The starting design is a nanobody modelled against a ribokinase from Ktedonobacterales.

Target: MSRQPDFLTLGHVTRDVQADGSFTLGGTVTFAAQTAYHLGLAVAVVTCADAEVARLLLEALPGIALQICPSPQTTTFANRYHEGFRTQYLYERAVDIVETDIPWIGVTALALFSLVL

Starting nanobody: QVQLVESGGGLVQAGGSLRLSCAASGSTISTMNMGWYRQAPGKQRELVAVIRTDGATKYADSVEGRSTISSDNAKNTVYLQLSSLKPEDTAVYYCNALFRARDVGGGIRVYWGQGTQVTVSS

The predicted pose of the binder on its target:
């Protein structure tokens, strides 16, 4: 039987585009999930992303239960530097995570969240 | 920093076989999850195969049974062997690397190669 998660995280995974065209997959949800997993917890993530990012997450986060709501876009940021200041631009935003996406169970071990826009 | 260079694409007859190579530099493949994706014209890029750092492999249903991903750590190169090729396998094939950066920010780094064209004729 699958174990219920000790730690459930909700939030958008992010694609952070670099100046060279490469990207990093991030978001507080992925960092929190990885940290909890390395501490030995049973971890689940709820997020929304496009099909490519969904597949990359499945390959990058083995051992973490992923519930990925399909979205036509993945939340995507880029950083630009002007005269020593950094500006972060939002290029795309995934669909909102809604209550029906949450694996419900009378969860009392609830987590946290990077529902920050 | 990490660079991935694919080779081995080309024109091949249906039913034939092809081996694609992905030479990596800037990091060792033993520390990265390596994979192959493909993109046919007008379609989204899709997974073909992955080999993880522990050697575990995974294949898309569309190529299961007729593809093999493998690695050669001494040559820092990952291979994709395709057999029983079909016209539907015609695509640009991309090598991919994923690893967790331990530096500032600590995200999942994603690198892609430039791609190699595979064309399967009937």
């Amino acid at each position: 039987m699958s174990r219920q998660p000790d730690f459930l995280t909700l939030g958008h995974v992010t694609r952070d585009v670099q100046a060279d065209g490469s990207f990093t997959l991030g978001g507080t949800v992925t960092f929190a999930a990885q940290t909890a997993y390395h501490l030995g917890l049973a971890v689940a993530v709820v997020t929304c992303a496009d099909a490519e990012v969904a597949r990359l997450l499945l390959e990058a986060l083995p051992g973490i239960a992923l519930q990925i709501c399909p979205s036509p876009q993945t939340t995507t940021f880029a950083n630009r530097y002007h005269e020593g200041f950094r500006t972060q631009y939002l290029y795309e935003r995934a669909v909102d995570i809604v209550e029906t996406d949450i694996p419900w169970i009378g969860v009392t071990a609830l987590a946290l969240f990077s529902l920050v826009l | 920093q990490v660079q991935l260079v694919e080779s081995g694409g080309g024109l091949v007859q249906a039913g034939g076989s092809l081996r694609l190579s992905c030479a990596a530099s800037g990091s060792t493949i033993s520390t990265m999850n390596m994979g192959w994706y493909r993109q046919a014209p007008g379609k989204q890029r899709e997974l073909v195969a992955v080999i993880r750092t522990d050697g575990a492999t995974k294949y898309a249903d569309s190529v299961e049974g007729r593809s093999t991903i493998s690695s050669d750590n001494a040559k820092n190169t990952v291979y994709l062997q395709l057999s029983s090729l079909k016209p539907e396998d015609t695509a640009v094939y991309y090598c991919n690397a994923l690893f967790r950066a331990r530096d500032v920010g600590g995200g999942i780094r994603v690198y892609w190669g430039q791609g190699t064209q595979v064309t399967v004729s009937s």

Residues are numbered sequentially along each chain, without an antibody numbering scheme. The structures and binding effects described here are all computed, and only experiments could confirm them.

The binder's framework and CDR2 lie along a target helix. Framework R45 forms a salt bridge with the target's E52, while L47 and W112 rest on the target's R55 and L56. In CDR2, V50 lies against the target's E59, and R52 and K58 pair with its charge. CDR3 adds L98, against the target's L56, E59 and A60. Further along that loop, I108 and V110 make backbone hydrogen bonds with L25 and F23 of a target strand and set their side chains against nearby nonpolar residues.

When you put V50L/R52S/I108M into the binder, predicted affinity falls sharply, and the mutant has no reliable pose. Serine cannot replace the salt bridge from R52 to the target's E59. The other swaps reshape side chains that fit against the target's E59, L25, A60 and L61, so any of them could be responsible.

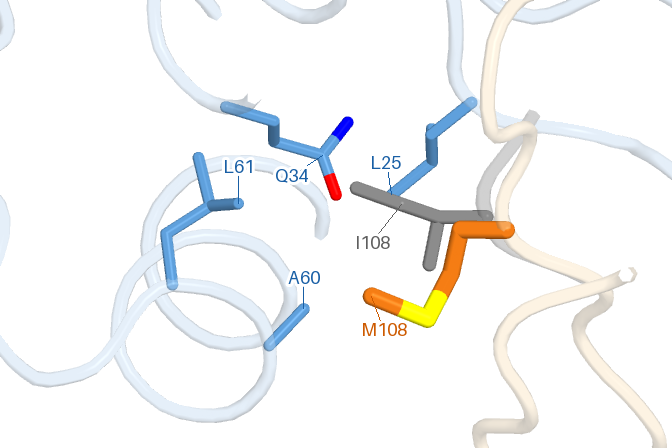
I108M beside target L25, Q34, A60 and L61, with the old side chain gray, the new one orange and target residues blue. The close-ups each come from a single predicted structure, whose polar contacts are dashed; the text counts only contacts that most of the models share.

With L98K/R100W/G106H in place, modelled binding drops far below that of the starting design, and no clear placement emerges. Lysine brings a charge where L98 meets the target's nonpolar L56 and A60. R100 and G106 only graze the target, and large rings there may not fit.

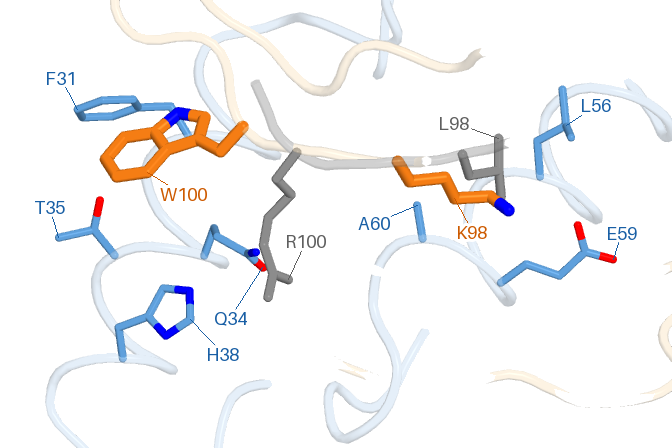
R100W and L98K near target Q34, H38, L56, E59 and A60.

In the V110T mutant, predicted recognition of the target is much poorer, and the pose becomes uncertain. Threonine has nearly the shape of valine but trades a methyl for a hydroxyl. Among the target's F23, L25 and L56, that polar group probably gives up water without finding a partner.

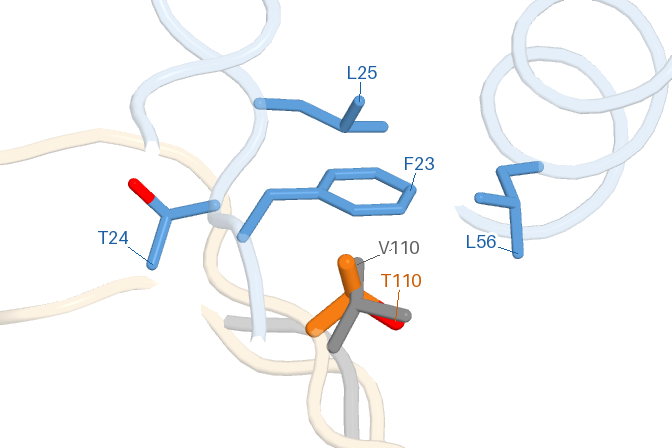
V110T among target F23, T24, L25 and L56.

K58R/R100V/V104P greatly strengthens predicted binding, and this mutant becomes the running best. R58 keeps the salt bridge to the target's E59, although it comes close to the like charge of the target's R55. V100 settles on the target's A60, which arginine only brushed. P104 meets the target's Q34 and T35, where valine had no lasting contact, and proline may also stiffen the loop. The gain belongs to the swaps as a set.

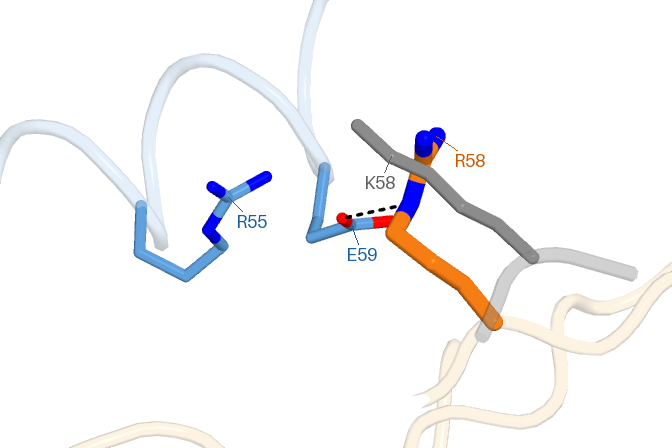
K58R with target R55 and E59.

N33D/R58S/R109I on the binder sends computed binding far below the running best, with no dependable pose. N33 in CDR1 hydrogen-bonds to the backbone of the target's E59. Aspartate puts a negative charge beside that glutamate just as R58S removes a positive partner, a plausible source of trouble. R109I also changes the side chain lying on the target's T24.

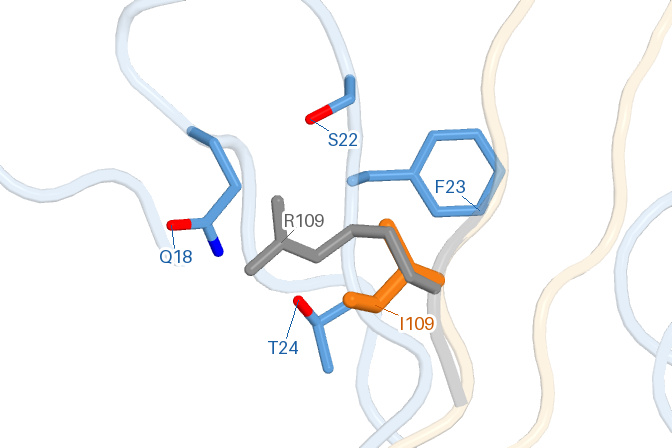
R109I near target Q18, S22, F23 and T24.

When you introduce R52D/L98G/P104A, expected affinity falls steeply and the binder finds no settled position. R52D turns attraction to the target's E59 into likely repulsion. L98G removes the side chain covering the target's L56 and A60, and P104A takes the ring away from its Q34 and T35.

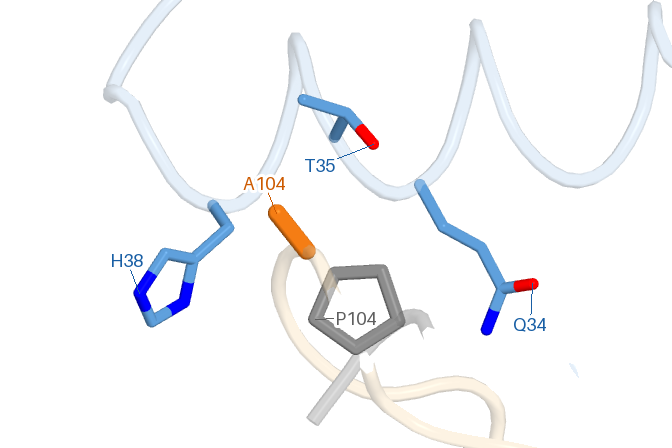
P104A beside target Q34, T35 and H38.

With N96L in place, predicted binding falls a long way, and the complex cannot be placed with confidence. N96 makes only glancing contact with the target's L56, so the contacts do not explain the size of the loss. A small polar residue may be needed to shape the base of CDR3.

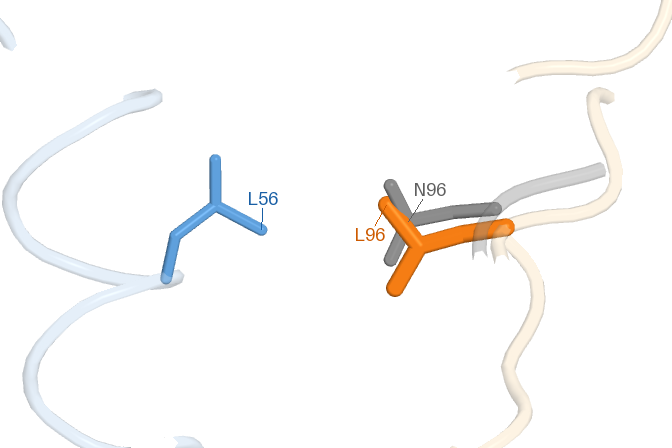
N96L next to target L56.

In the I108V mutant, modelled recognition is far poorer than in the running best, again without a reliable pose. I108 fits against the target's L25, Q34, A60 and L61. Valine is just one carbon smaller, which suggests that isoleucine's reach helps hold this stretch of loop against the target strand.

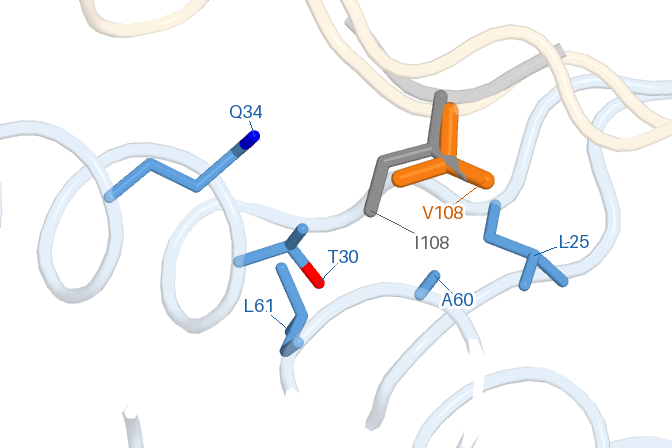
I108V among target L25, Q34, A60 and L61.

L98K, now on its own, severely weakens predicted binding and leaves the pose unresolved. Although the target's acidic E59 is nearby, the leucine also covers its L56 and A60, and burying a charge there probably costs more than it returns. This swap could have been enough to undo the earlier mutant that contained it.

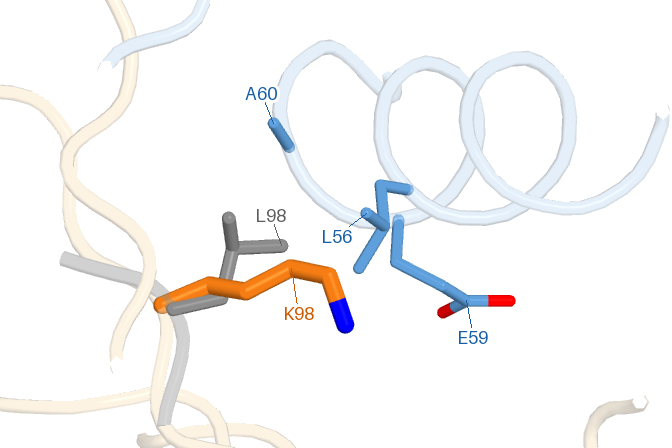
L98K against target L56, E59 and A60.

T57I on the binder puts computed binding above the running best, and the swap is kept. Neither threonine nor isoleucine at this CDR2 position stays in contact with the target, so the contacts offer no explanation. An indirect effect on the neighbouring R58 is possible.

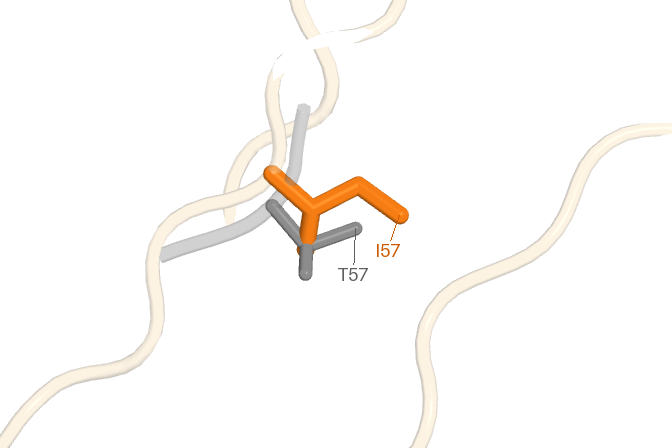
T57I, with no target residue close enough to be drawn.

When you put D103Y into the binder, predicted affinity holds about level, and the swap is not carried forward. Neither side chain engages the target, which may be why such a different residue is tolerated. The binder's Q1 picks up a contact with the target's D20, to no evident benefit.

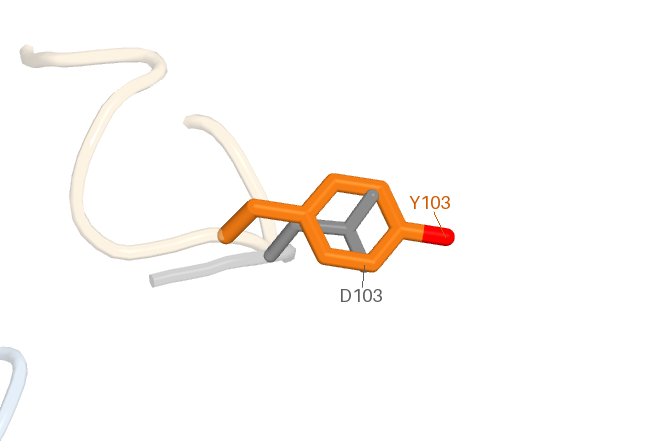
D103Y, with no target residue within drawing range.

With N96G in place, modelled binding falls. The light contact with the target's L56 disappears and the surrounding interface shifts. The binder's Y37 leaves the target's R55, its W112 moves from the target's E52 to F23, and its R109 gains a hydrogen bond to the target's T24. Since both leucine and glycine do worse, asparagine may help position its neighbours.

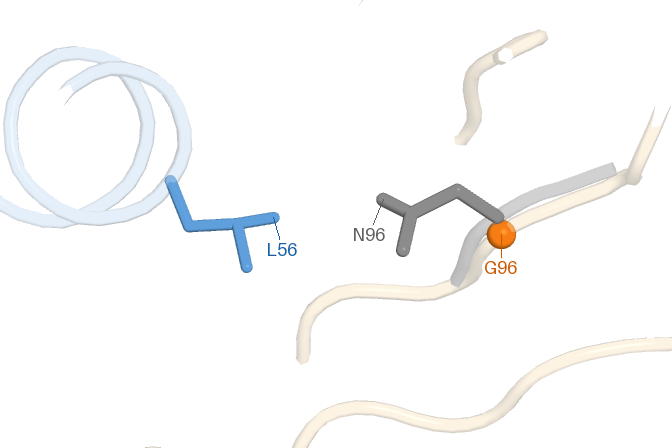
N96G next to target L56.

In the V50Y/R52N/P104Y mutant, predicted recognition is much poorer than in the running best. Y50 still rests on the target's E59, but N52 loses the salt bridge to it and hardly reaches the target's P62. Y104 only skims the target's T35 and L39, whereas proline sat against T35 and H38. The binder's R102 also loses a backbone hydrogen bond to that histidine. Lost charge pairing and a looser loop tip could both contribute.

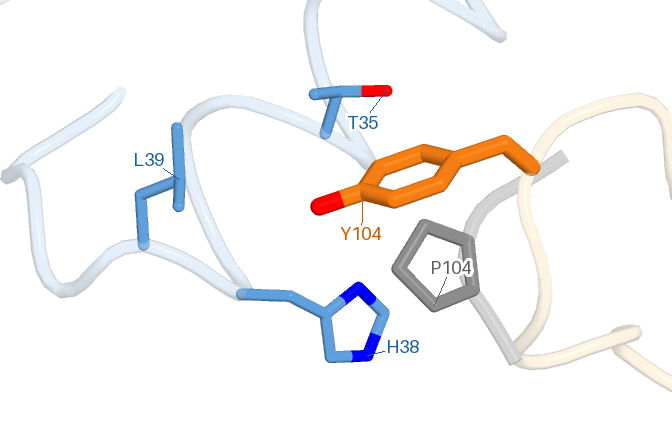
P104Y near target T35, H38 and L39.

L98V/F99I/G105R strengthens predicted binding and gives a new running best. R105 lies against the target's F31, which glycine barely reached, and arginine's long, flat-ended side chain is well suited to an aromatic ring. V98 stays nonpolar but touches the target more lightly than leucine, while position 99 remains out of contact. The binder's R102 loses its hydrogen bond to the target's H38, and I108 its side-chain contact with the target's L25. The new F31 contact may outweigh these losses, though no mutant tests it alone.

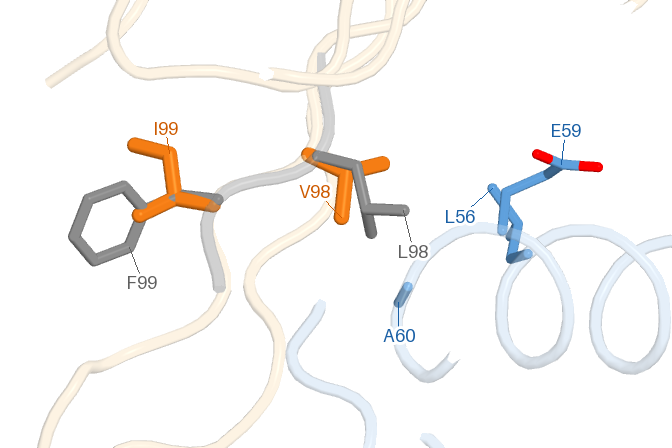
L98V and F99I near target L56, E59 and A60.

N96Y/R105Q/V110L on the binder takes computed binding far below the running best, with no convincing pose. Tyrosine adds bulk at the sensitive position 96, and glutamine replaces the arginine on the target's F31. Leucine may be too long for the space that V110 fills among the target's F23, L25 and L56.

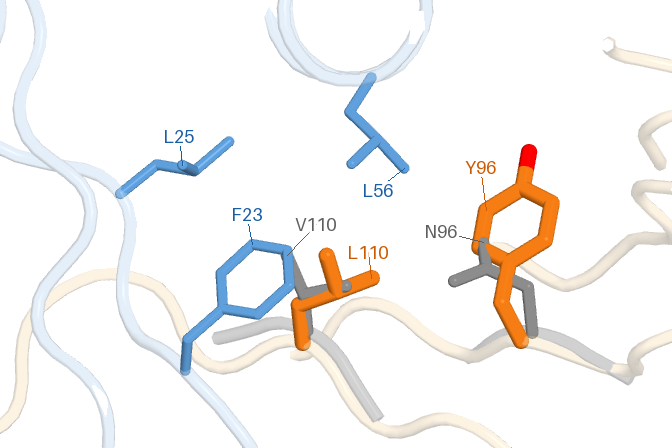
V110L and N96Y with target F23, L25 and L56.

When you introduce N96Q/A101N/G107Y, expected affinity drops heavily and the binder's placement is uncertain. The original residues make only light contact: N96 with the target's L56, A101 with its Q34, and G107 with its T24 and L25. Each swap adds bulk, and losing glycine could also distort the backbone beside I108, but the cause cannot be isolated.

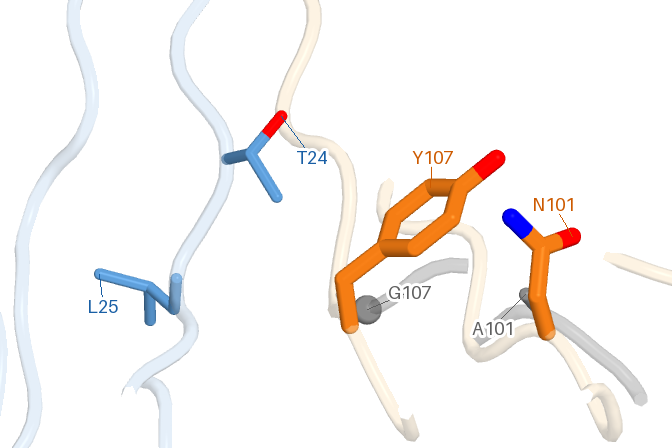
G107Y and A101N near target T24 and L25.

With V100S/G106R/I108L in place, predicted binding falls. Serine gives up valine's contact with the target's A60, and R106, like glycine, merely brushes the target's T24. L108 keeps the backbone hydrogen bond, but its side chain now meets the target's L25 and A60 instead of A60 and L61. The binder's P104 also slips off the target's H38, and R45 sits less closely on its E52. Poorer nonpolar coverage around the target's A60 and L61 is a reasonable suspect.

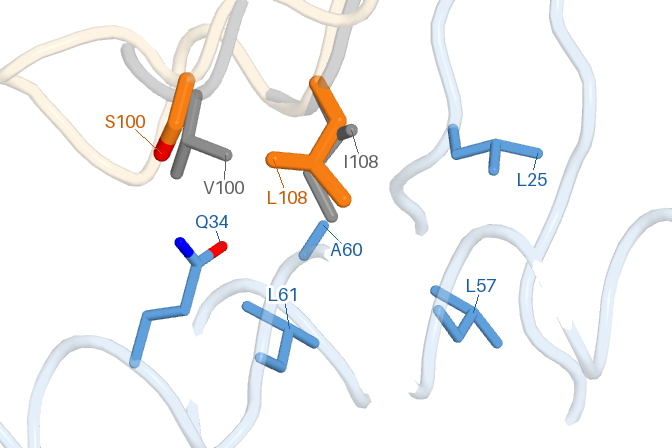
I108L and V100S among target L25, Q34, A60 and L61.

In the N33A/A101V/R102Y mutant, modelled recognition is about equal to that of the running best, which stays in place. Y102 spreads across the target's F31, Q34, T35 and H38 and hydrogen-bonds to T35, where arginine barely touched H38. V101 adds a backbone hydrogen bond to the target's Q34, and the binder's residues 107 to 109 engage the target strand more closely. However, A33 loses the hydrogen bond to the target's E59, P104 leaves its Q34 and H38, and R105 leaves its F31. The gains and losses appear to cancel.

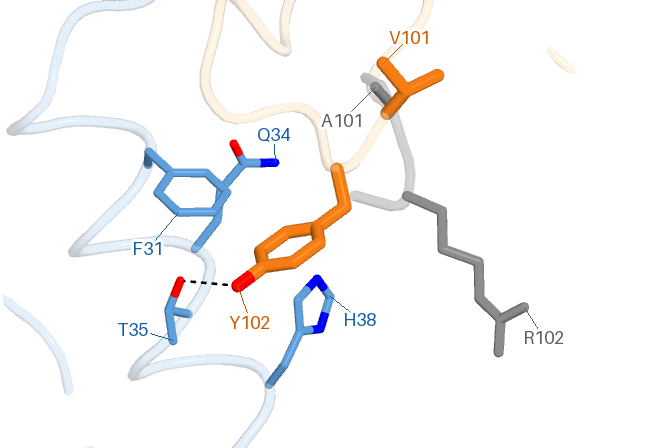
R102Y and A101V with target F31, Q34, T35 and H38.

R52Y weakens predicted binding. Tyrosine touches and hydrogen-bonds to the target's E59, but the salt bridge and the contact with the target's P62 are gone. The binder's N33, Y37 and R45 also lose contacts along the same helix. A neutral hydrogen bond seems an inadequate substitute for arginine's charge and reach.

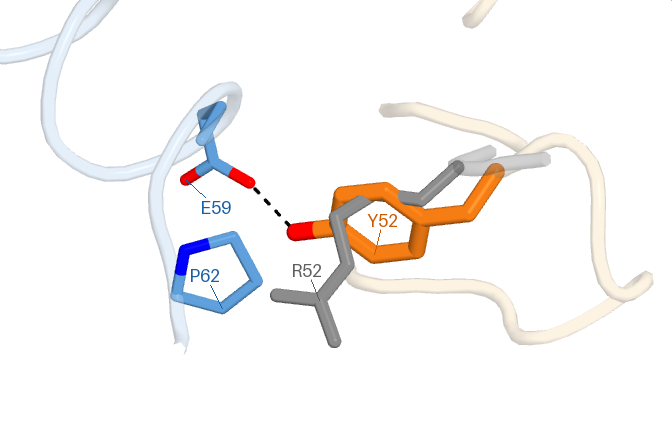
R52Y with target E59 and P62.

The best design overall carries T57I/K58R/L98V/F99I/R100V/V104P/G105R. It is predicted to bind far better than the starting nanobody, and its interface is modelled with confidence.

Final sequence: QVQLVESGGGLVQAGGSLRLSCAASGSTISTMNMGWYRQAPGKQRELVAVIRTDGAIRYADSVEGRSTISSDNAKNTVYLQLSSLKPEDTAVYYCNAVIVARDPRGGIRVYWGQGTQVTVSS

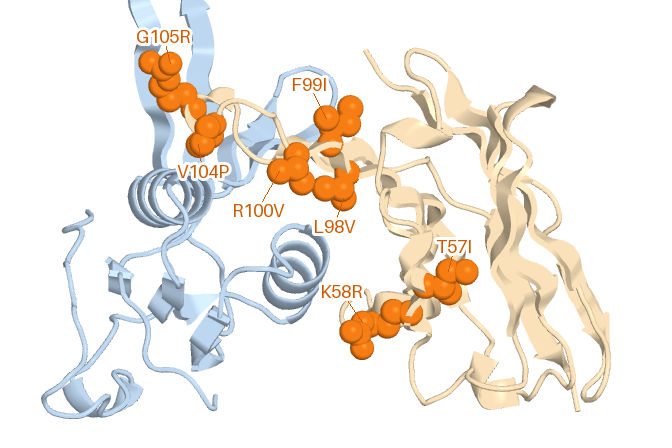
The final complex, with the target pale blue, the binder pale orange and side chains changed from the start as orange spheres.

Against this target, the predictions favor positive charge around its acidic helix residues. The binder's R52 and R58 pair with the target's E59, with N33 bonding to its backbone, and R45 pairs with the target's E52. Every mutant lacking arginine at binder position 52 fares worse. The binder's Y37, L47 and V50 supply nonpolar cover along the same helix.

In CDR3, the predictions favor backbone pairing with the target's F23 and L25, supported by closely fitting isoleucine at 108 and valine at 110. Binder position 98 does best as leucine or valine, and 96 as asparagine. V100 on the target's A60 and P104 and R105 on the helix bearing its F31 belong to favored combinations, while I57 helps without a direct contact. The swaps to avoid are those that put charge at 98 or a hydroxyl at 110, shorten 108, replace N96, or remove positive charge beside the target's E59.